# Side-chain replacements in a minibinder against an EthD domain-containing protein

The target was a bacterial EthD domain-containing protein.

Target sequence: MFKAIILLKKKEDVTPEQFKDWWINSHSPKAAKLPNIRKLCFNLVENEGEKAFDGVAEQWFDSQEDFENAYASEIGQMVAADSISNVLKRERLFVKEHDII

Starting minibinder: SREALIEAFLRLLVEANEAVPNVDLAMFKRLARIQLRYYREVIAASGGGSGGLSPVEVEIASLELSDEELSRMFARYQELRAEARAQ

Backbone model:
């Protein structure tokens, strides 16, 4: 299992409601079509005030190769382009899950 | 300028393709064409407005890049990609 965490910071001129609408209603249907993605979860950051990030996505694939192939696909390229065009900052973290309970 | 616009486009491509391994010339051309199609589709869906694209992205959408121009751009793309990975 390969897991990526995507951290998104909205643009300054975008309201939290506009970010939510784009991310959940426009972007997520595209991201859900990433080839061979096994699970996808979008977490809206609900902290009040100024935040380092506004959204945290979690993506699960069977392997790093599957993740890379997904982003090399036409769908993956459209998803990446949509993210870059709509956010101020995007960071990716590749993680190993350690279930404590 | 066209040169500055091409440079900006290449930097956006590097960022968008961060997760894509082993980008050779054929793959670079494919990725570039997909990105341009994305910008044009966003503009078309907005009825000719920006669709949320930045001013530079709107300008990039109007670029018409020949196969030969894309071939010449590849070396610069490789330089920018190498620079980004070193950071």
């Amino acid at each position: 299992m390969f897991k990526a965490i995507i951290l998104l910071k909205k643009k300054e001129d975008v309201t939290p409601e506009q970010f939510k609408d784009w991310w959940i209603n426009s972007h997520s249907p595209k991201a859900a079509k990433l080839p061979n993605i096994r699970k996808l979860c979008f977490n809206l950051v609900e902290n009040e005030g100024e935040k380092a990030f506004d959204g945290v996505a979690e993506q699960w694939f069977d392997s790093q190769e599957d993740f890379e192939n997904a982003y090399a696909s036409e769908i993956g390229q459209m998803v990446a382009a949509d993210s870059i065009s709509n956010v101020l900052k995007r960071e990716r973290l590749f993680v190993k899950e350690h279930d404590i309970i | 300028s066209r040169e500055a616009l091409i440079e900006a486009f290449l930097r956006l491509l590097v960022e968008a393709n961060e997760a894509v391994p082993n980008v050779d010339l054929a793959m670079f051309k494919r990725l570039a064409r997909i990105q341009l199609r994305y910008y044009r589709e966003v503009i078309a869906a907005s009825g000719g407005g920006s669709g949320g694209l930045s001013p530079v992205e709107v300008e990039i959408a109007s670029l018409e890049l020949s196969d030969e121009e894309l071939s010449r751009m590849f070396a610069r793309y490789q330089e920018l990609r190498a620079e980004a990975r070193a950071q």

Every structure and binding effect described here was computed, and none was measured.

## The second helix and the flanking loops

The first variant combined p.Arg30Ile and p.Tyr39Phe in the binder's second helix and was predicted to bind far more weakly. Arg30 had hydrogen-bonded to the backbone of target Ala72, which an isoleucine side chain cannot do, while Tyr39 had only grazed target Ser85. The modelled complex was unreliable, and neither replacement could be blamed alone.

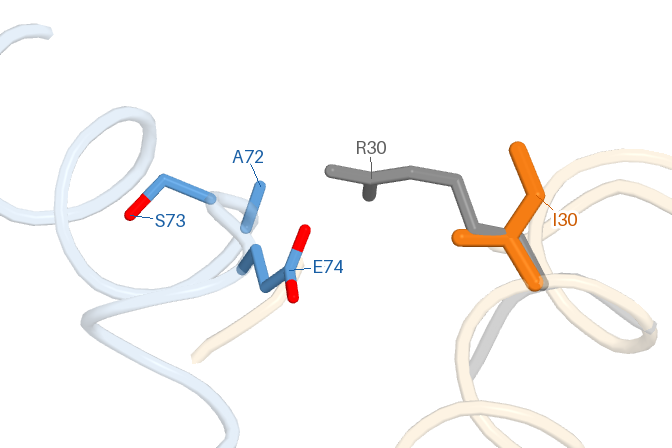
The p.Arg30Ile replacement overlaid on the earlier pose, with the old side chain gray, the new one orange and target Ala72, Ser73 and Glu74 blue. Here and below, any dashes link polar atoms that lie close in one sampled model; only those that persist from model to model count as bonds in the text.

Pairing p.Val20Tyr with p.Arg37Phe was predicted to destabilize the complex severely. Val20, in the loop before the second helix, had rested against target Tyr71 and Ala72, and Arg37 had formed a salt bridge with target Glu74. Crowding and the lost charge were plausible causes, although the variant could not be placed with confidence.

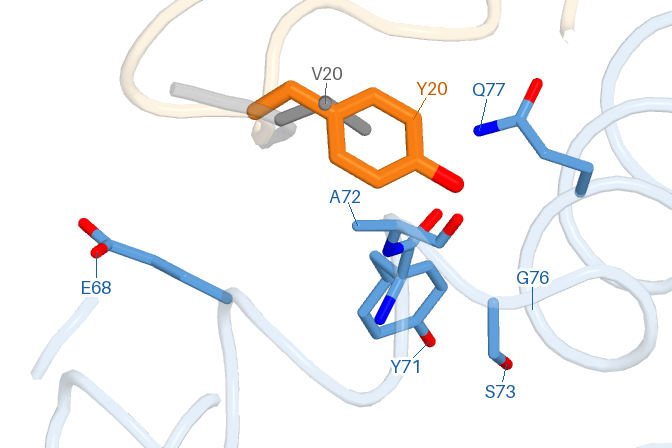
The p.Val20Tyr replacement overlaid on the earlier pose, near target Glu68, Tyr71 and Ala72.

With p.Tyr38Thr, the binder was predicted to bind more tightly, and this variant became the working design. Tyrosine had covered target Met78, Ala81, Asp82 and Ser85 and hydrogen-bonded to Asp82, whereas the small threonine reached only Ala81. Salt bridges to target Glu74 and Arg90 also disappeared. In possible compensation, binder Arg30 settled against Glu74, and both Arg30 and the backbone of binder Met27 hydrogen-bonded to target Gln77.

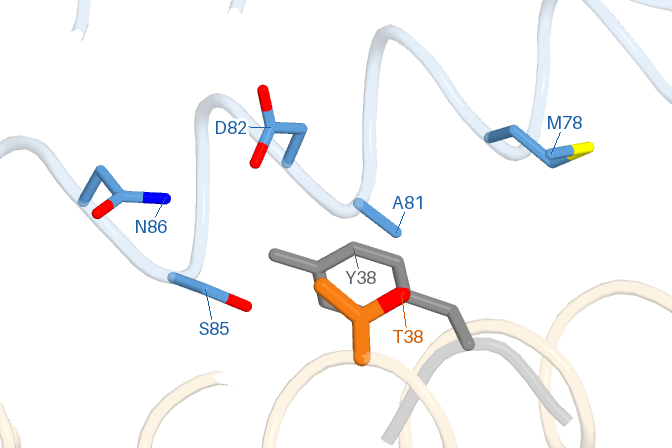
The p.Tyr38Thr replacement beside target Met78, Ala81, Asp82 and Ser85.

In the loop after the second helix, p.Leu53Ala was predicted to be damaging. Leucine had leaned on target Ser85, but the shorter alanine made no lasting contact. Contacts also shifted elsewhere, suggesting that this leucine helped to seat the binder.

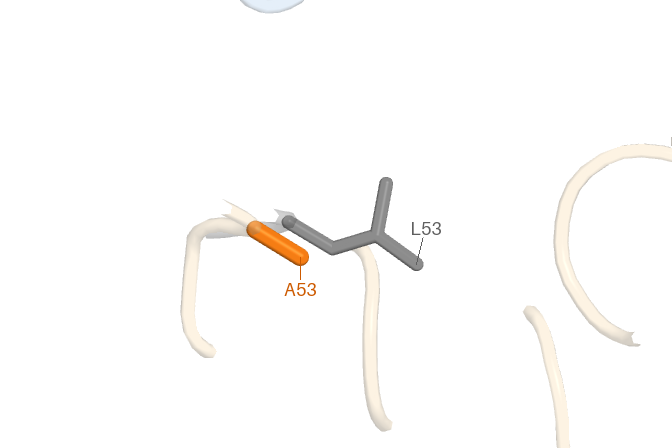
The p.Leu53Ala replacement, with the earlier binder overlaid on the new pose and no target residue near enough to draw.

A variant carrying p.Thr38Tyr and p.Ser62Gly was predicted to bind much more weakly. Tyr38 regained its hydrogen bond to target Asp82, while binder Met27 and Arg30 lost theirs to target Gln77. Position 62, in the third helix, had no persistent target contact with either residue. Flexible glycine may have loosened that helix, adding to the cost of undoing the earlier gain.

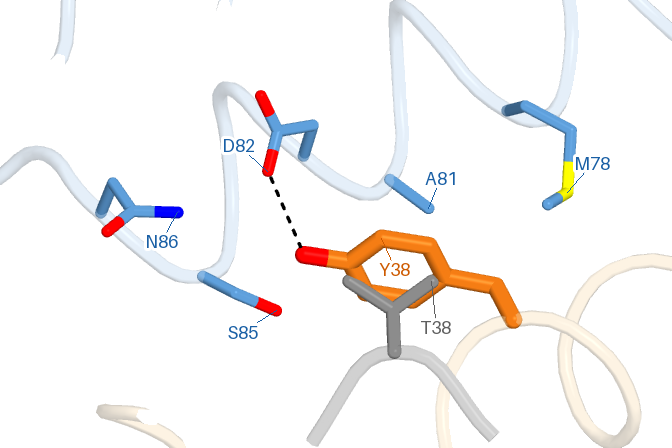
The p.Thr38Tyr replacement facing target Met78, Ala81 and Asp82.

## The loop beside the target's arginines

Together, p.Ala19Glu and p.Ile34Thr were predicted to destabilize the complex. Glu19 kept alanine's contacts with target Phe67 and Tyr71 and added salt bridges to Arg90 and Arg92 on a target strand. In the second helix, Ile34 had touched target Gln77 and Met78, but the smaller, more polar threonine retained only Met78. That loss may have outweighed the new charge pairs.

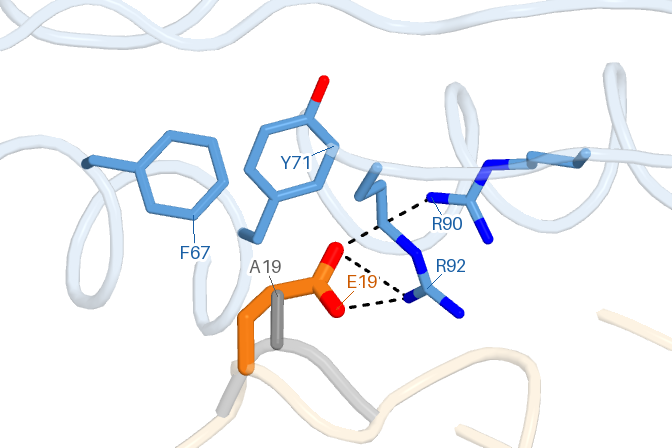
The p.Ala19Glu replacement among target Phe67, Tyr71, Arg90 and Arg92.

On its own, p.Ala19Glu was predicted to be tolerated, with essentially no change, and it was not kept. Glutamate paired with target Arg92, while the backbone hydrogen bond between binder Glu15 and target Arg90 was lost. Surface salt bridges often yield little, because both charges must give up water to meet. This result pointed to Thr34 as the likelier liability in the preceding pair.

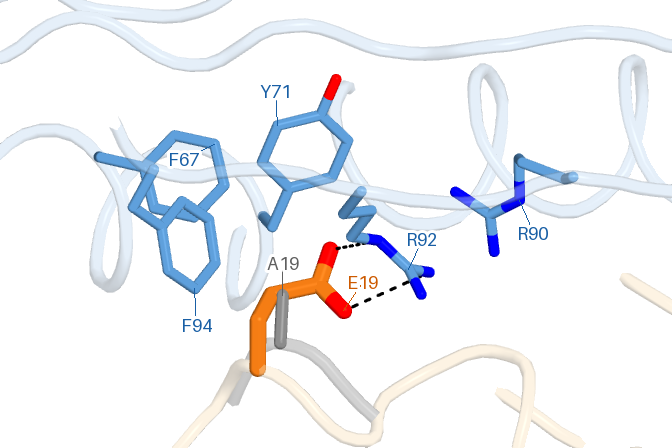
The p.Ala19Glu replacement with target Phe67, Tyr71, Arg90, Arg92 and Phe94.

## Along the target's helical face

The replacement p.Gln35Tyr was predicted to be highly damaging. In the working design, this second-helix glutamine lay against target Ala81 and hydrogen-bonded to target Ser85. Tyrosine kept the Ala81 contact and reached target Ile84 but gave up the hydrogen bond, and binder Glu18 lost its salt bridge to target Arg92. The bulky ring may have shifted the binder.

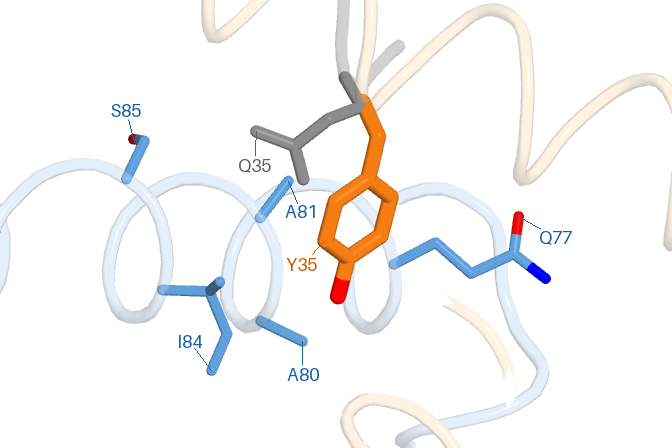
The p.Gln35Tyr replacement near target Ala81, Ile84 and Ser85.

Combining p.Asn17Ser in the first helix with p.Leu31Phe in the second left predicted binding about the same, and neither was carried forward. Asn17 had only brushed target Tyr71 and Gln77, so serine had little to lose. Phe31 lay against Gln77 as leucine had. Binder Arg30 gained packing against Gln77 but lost its hydrogen bonds to that residue and to target Ala72.

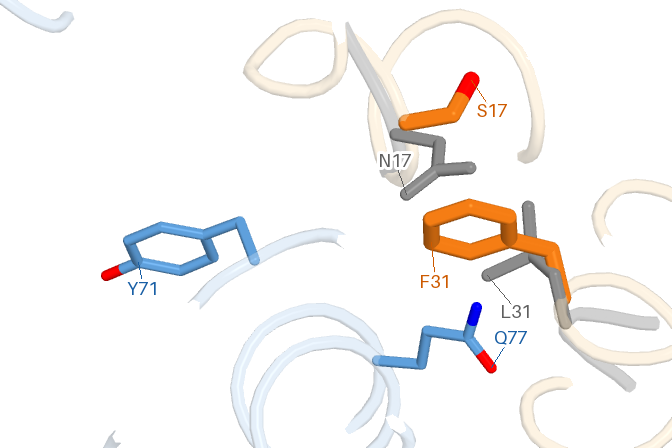
The p.Leu31Phe and p.Asn17Ser replacements with target Tyr71 and Gln77.

Much weaker binding was predicted for p.Tyr39Pro. Tyr39 rested on target Ser85 in the working design, whereas proline scarcely reached it, and binder Gln35 lost its hydrogen bond to the same serine. Proline lacks the backbone amide hydrogen that a helix relies on, so it probably distorted this stretch.

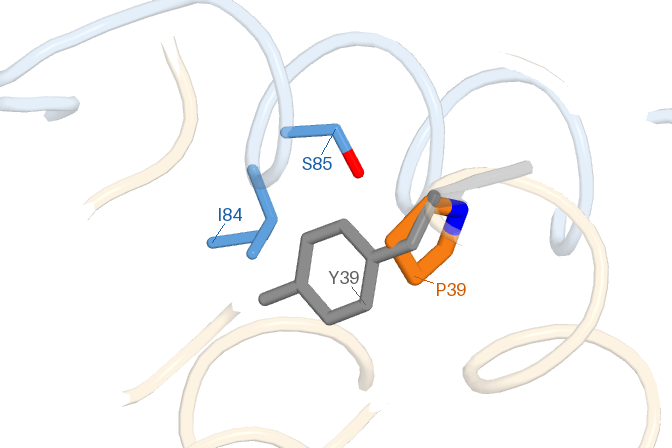
The p.Tyr39Pro replacement beside target Ile84 and Ser85.

In the loop after the first helix, p.Pro21Lys was predicted to weaken binding. Proline had sat against target Glu68, but lysine made only glancing contact despite its complementary charge. Proline's rigidity may have held the loop in a useful shape.

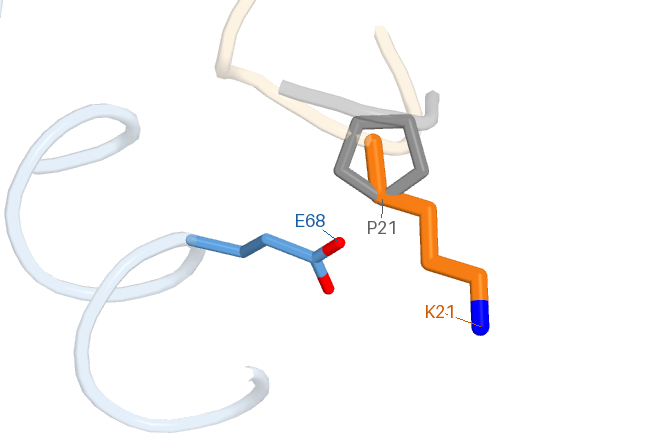
The p.Pro21Lys replacement next to target Glu68.

The replacement p.Arg30Lys was predicted to destabilize the complex greatly. Arginine had lain against target Glu74 and hydrogen-bonded to target Gln77 and the Ala72 backbone. Lysine held none of these contacts. Positive charge alone appeared insufficient, and the site probably depended on arginine's longer reach and its flat guanidinium group, which can donate hydrogen bonds in several directions.

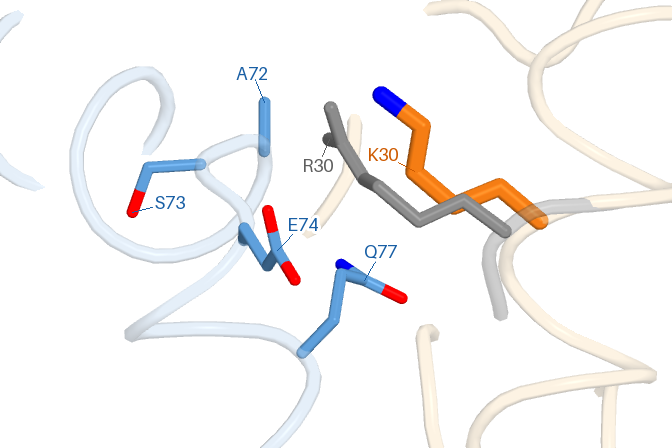
The p.Arg30Lys replacement with target Ala72, Ser73, Glu74 and Gln77.

With p.Gln35Phe and p.Thr38Tyr, the binder was predicted to bind far more weakly. Phe35 touched target Ala81 but could not reproduce glutamine's hydrogen bond to target Ser85. Tyr38 again reached target Met78 and Asp82. The two effects were not separated, though the result echoed the earlier trouble with a ring at position 35.

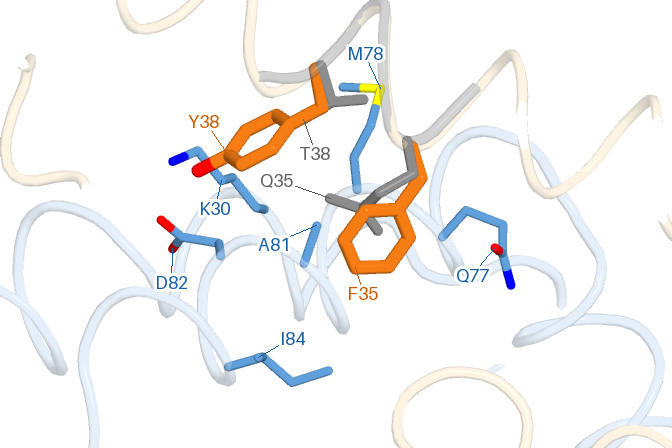
The p.Thr38Tyr and p.Gln35Phe replacements near target Met78, Ala81, Asp82 and Ile84, with the earlier binder overlaid on the new pose.

Introducing p.Ile34Trp was predicted to be severely damaging. Tryptophan kept isoleucine's contact with target Met78 and hydrogen-bonded to target Glu74, but no longer touched target Gln77. One helical turn away, binder Arg30 lost its hold on target Ala72 and Glu74, suggesting that the large indole had displaced a valuable neighbour.

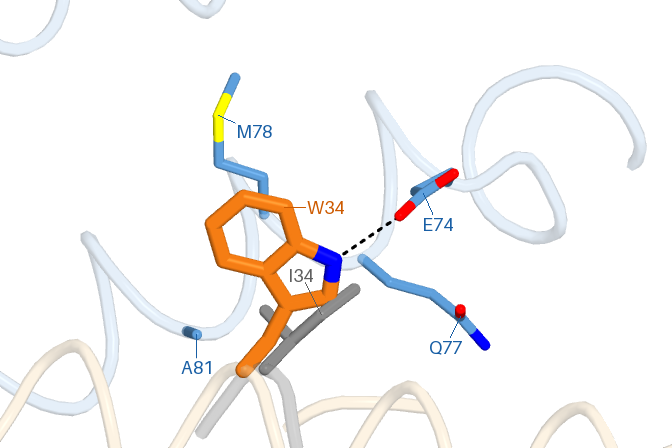
The p.Ile34Trp replacement among target Glu74, Gln77, Met78 and Ala81.

## Around target Tyr71, Ala72 and Gln77

The pair p.Ala19Glu and p.Leu31Phe was predicted to weaken binding. Glu19 formed salt bridges with target Arg90 and Arg92, and Phe31 extended leucine's contact with target Gln77 to include Ala72. However, hydrogen bonds involving backbone atoms were lost at binder Glu15, Met27 and Arg30. Since Glu19 alone had been neutral, phenylalanine seemed to fit poorly in this setting.

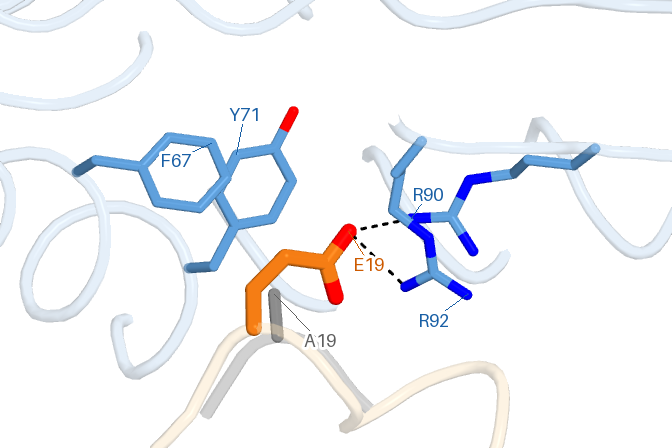
The p.Ala19Glu replacement facing target Phe67, Tyr71, Arg90 and Arg92.

The pair p.Leu31Phe and p.Thr38Tyr was predicted to stabilize the complex, and both replacements entered the working design. Phe31 spanned target Ala72 and Gln77, where leucine had touched only Gln77. Tyr38 reached beyond target Ala81 to Met78, Asp82 and Ser85 and hydrogen-bonded to Asp82, while binder Arg37 recovered its salt bridge with target Glu74. Binder Met27 and Arg30 lost their hydrogen bonds to Gln77, but the backbone of binder Ala16 gained one. The two rings may have supported a shared fit along the target helix.

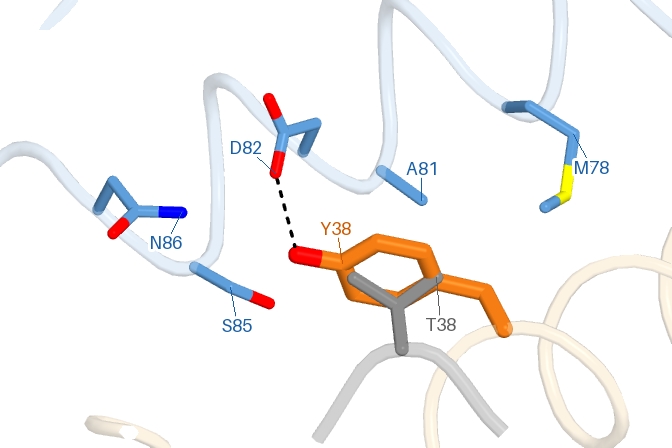
The p.Thr38Tyr replacement alongside target Met78, Ala81, Asp82 and Ser85.

## The interface as a whole

That variant was the best design overall: SREALIEAFLRLLVEANEAVPNVDLAMFKRFARIQLRYYREVIAASGGGSGGLSPVEVEIASLELSDEELSRMFARYQELRAEARAQ

Because position 38 had returned to tyrosine, it differed from the start only by p.Leu31Phe, yet it was predicted to bind far more tightly. The benefit appeared to depend on context, as neither variant combining Phe31 with Thr38 had improved on the working design.

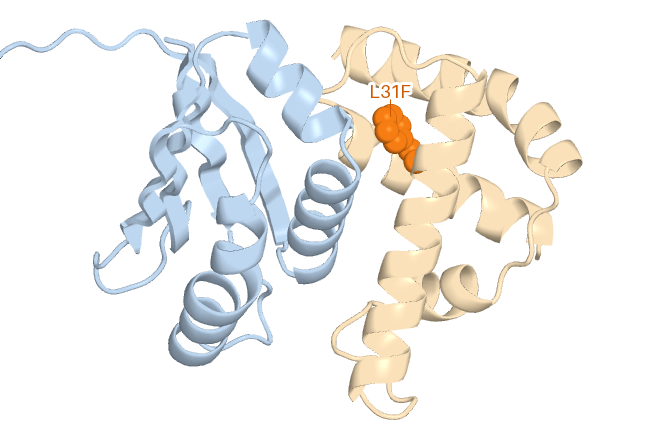
The final complex, with the target pale blue, the binder pale orange and the side chain introduced by p.Leu31Phe as orange spheres.

The predictions favored a binder whose second helix carried much of the interface. It offered Phe31 to target Ala72 and Gln77, together with Tyr38 to target Met78, Ala81, Asp82 and Ser85. Arginine suited position 30 for the backbone of target Ala72 and position 37 for target Glu74, and a medium-sized hydrophobic side chain suited position 34. In the binder's loop, compact Ala19, Val20 and Pro21 covered target Phe67, Glu68, Tyr71 and Ala72, and an added negative charge at position 19 brought no gain.

The predictions argued against lysine at binder position 21 or 30, tryptophan at 34, aromatic rings at 35, proline at 39 and trimming Leu53 to alanine. Tyr20, Ile30, Thr34, Phe37 and Gly62 in the binder were also suspect, although each had appeared only alongside another replacement.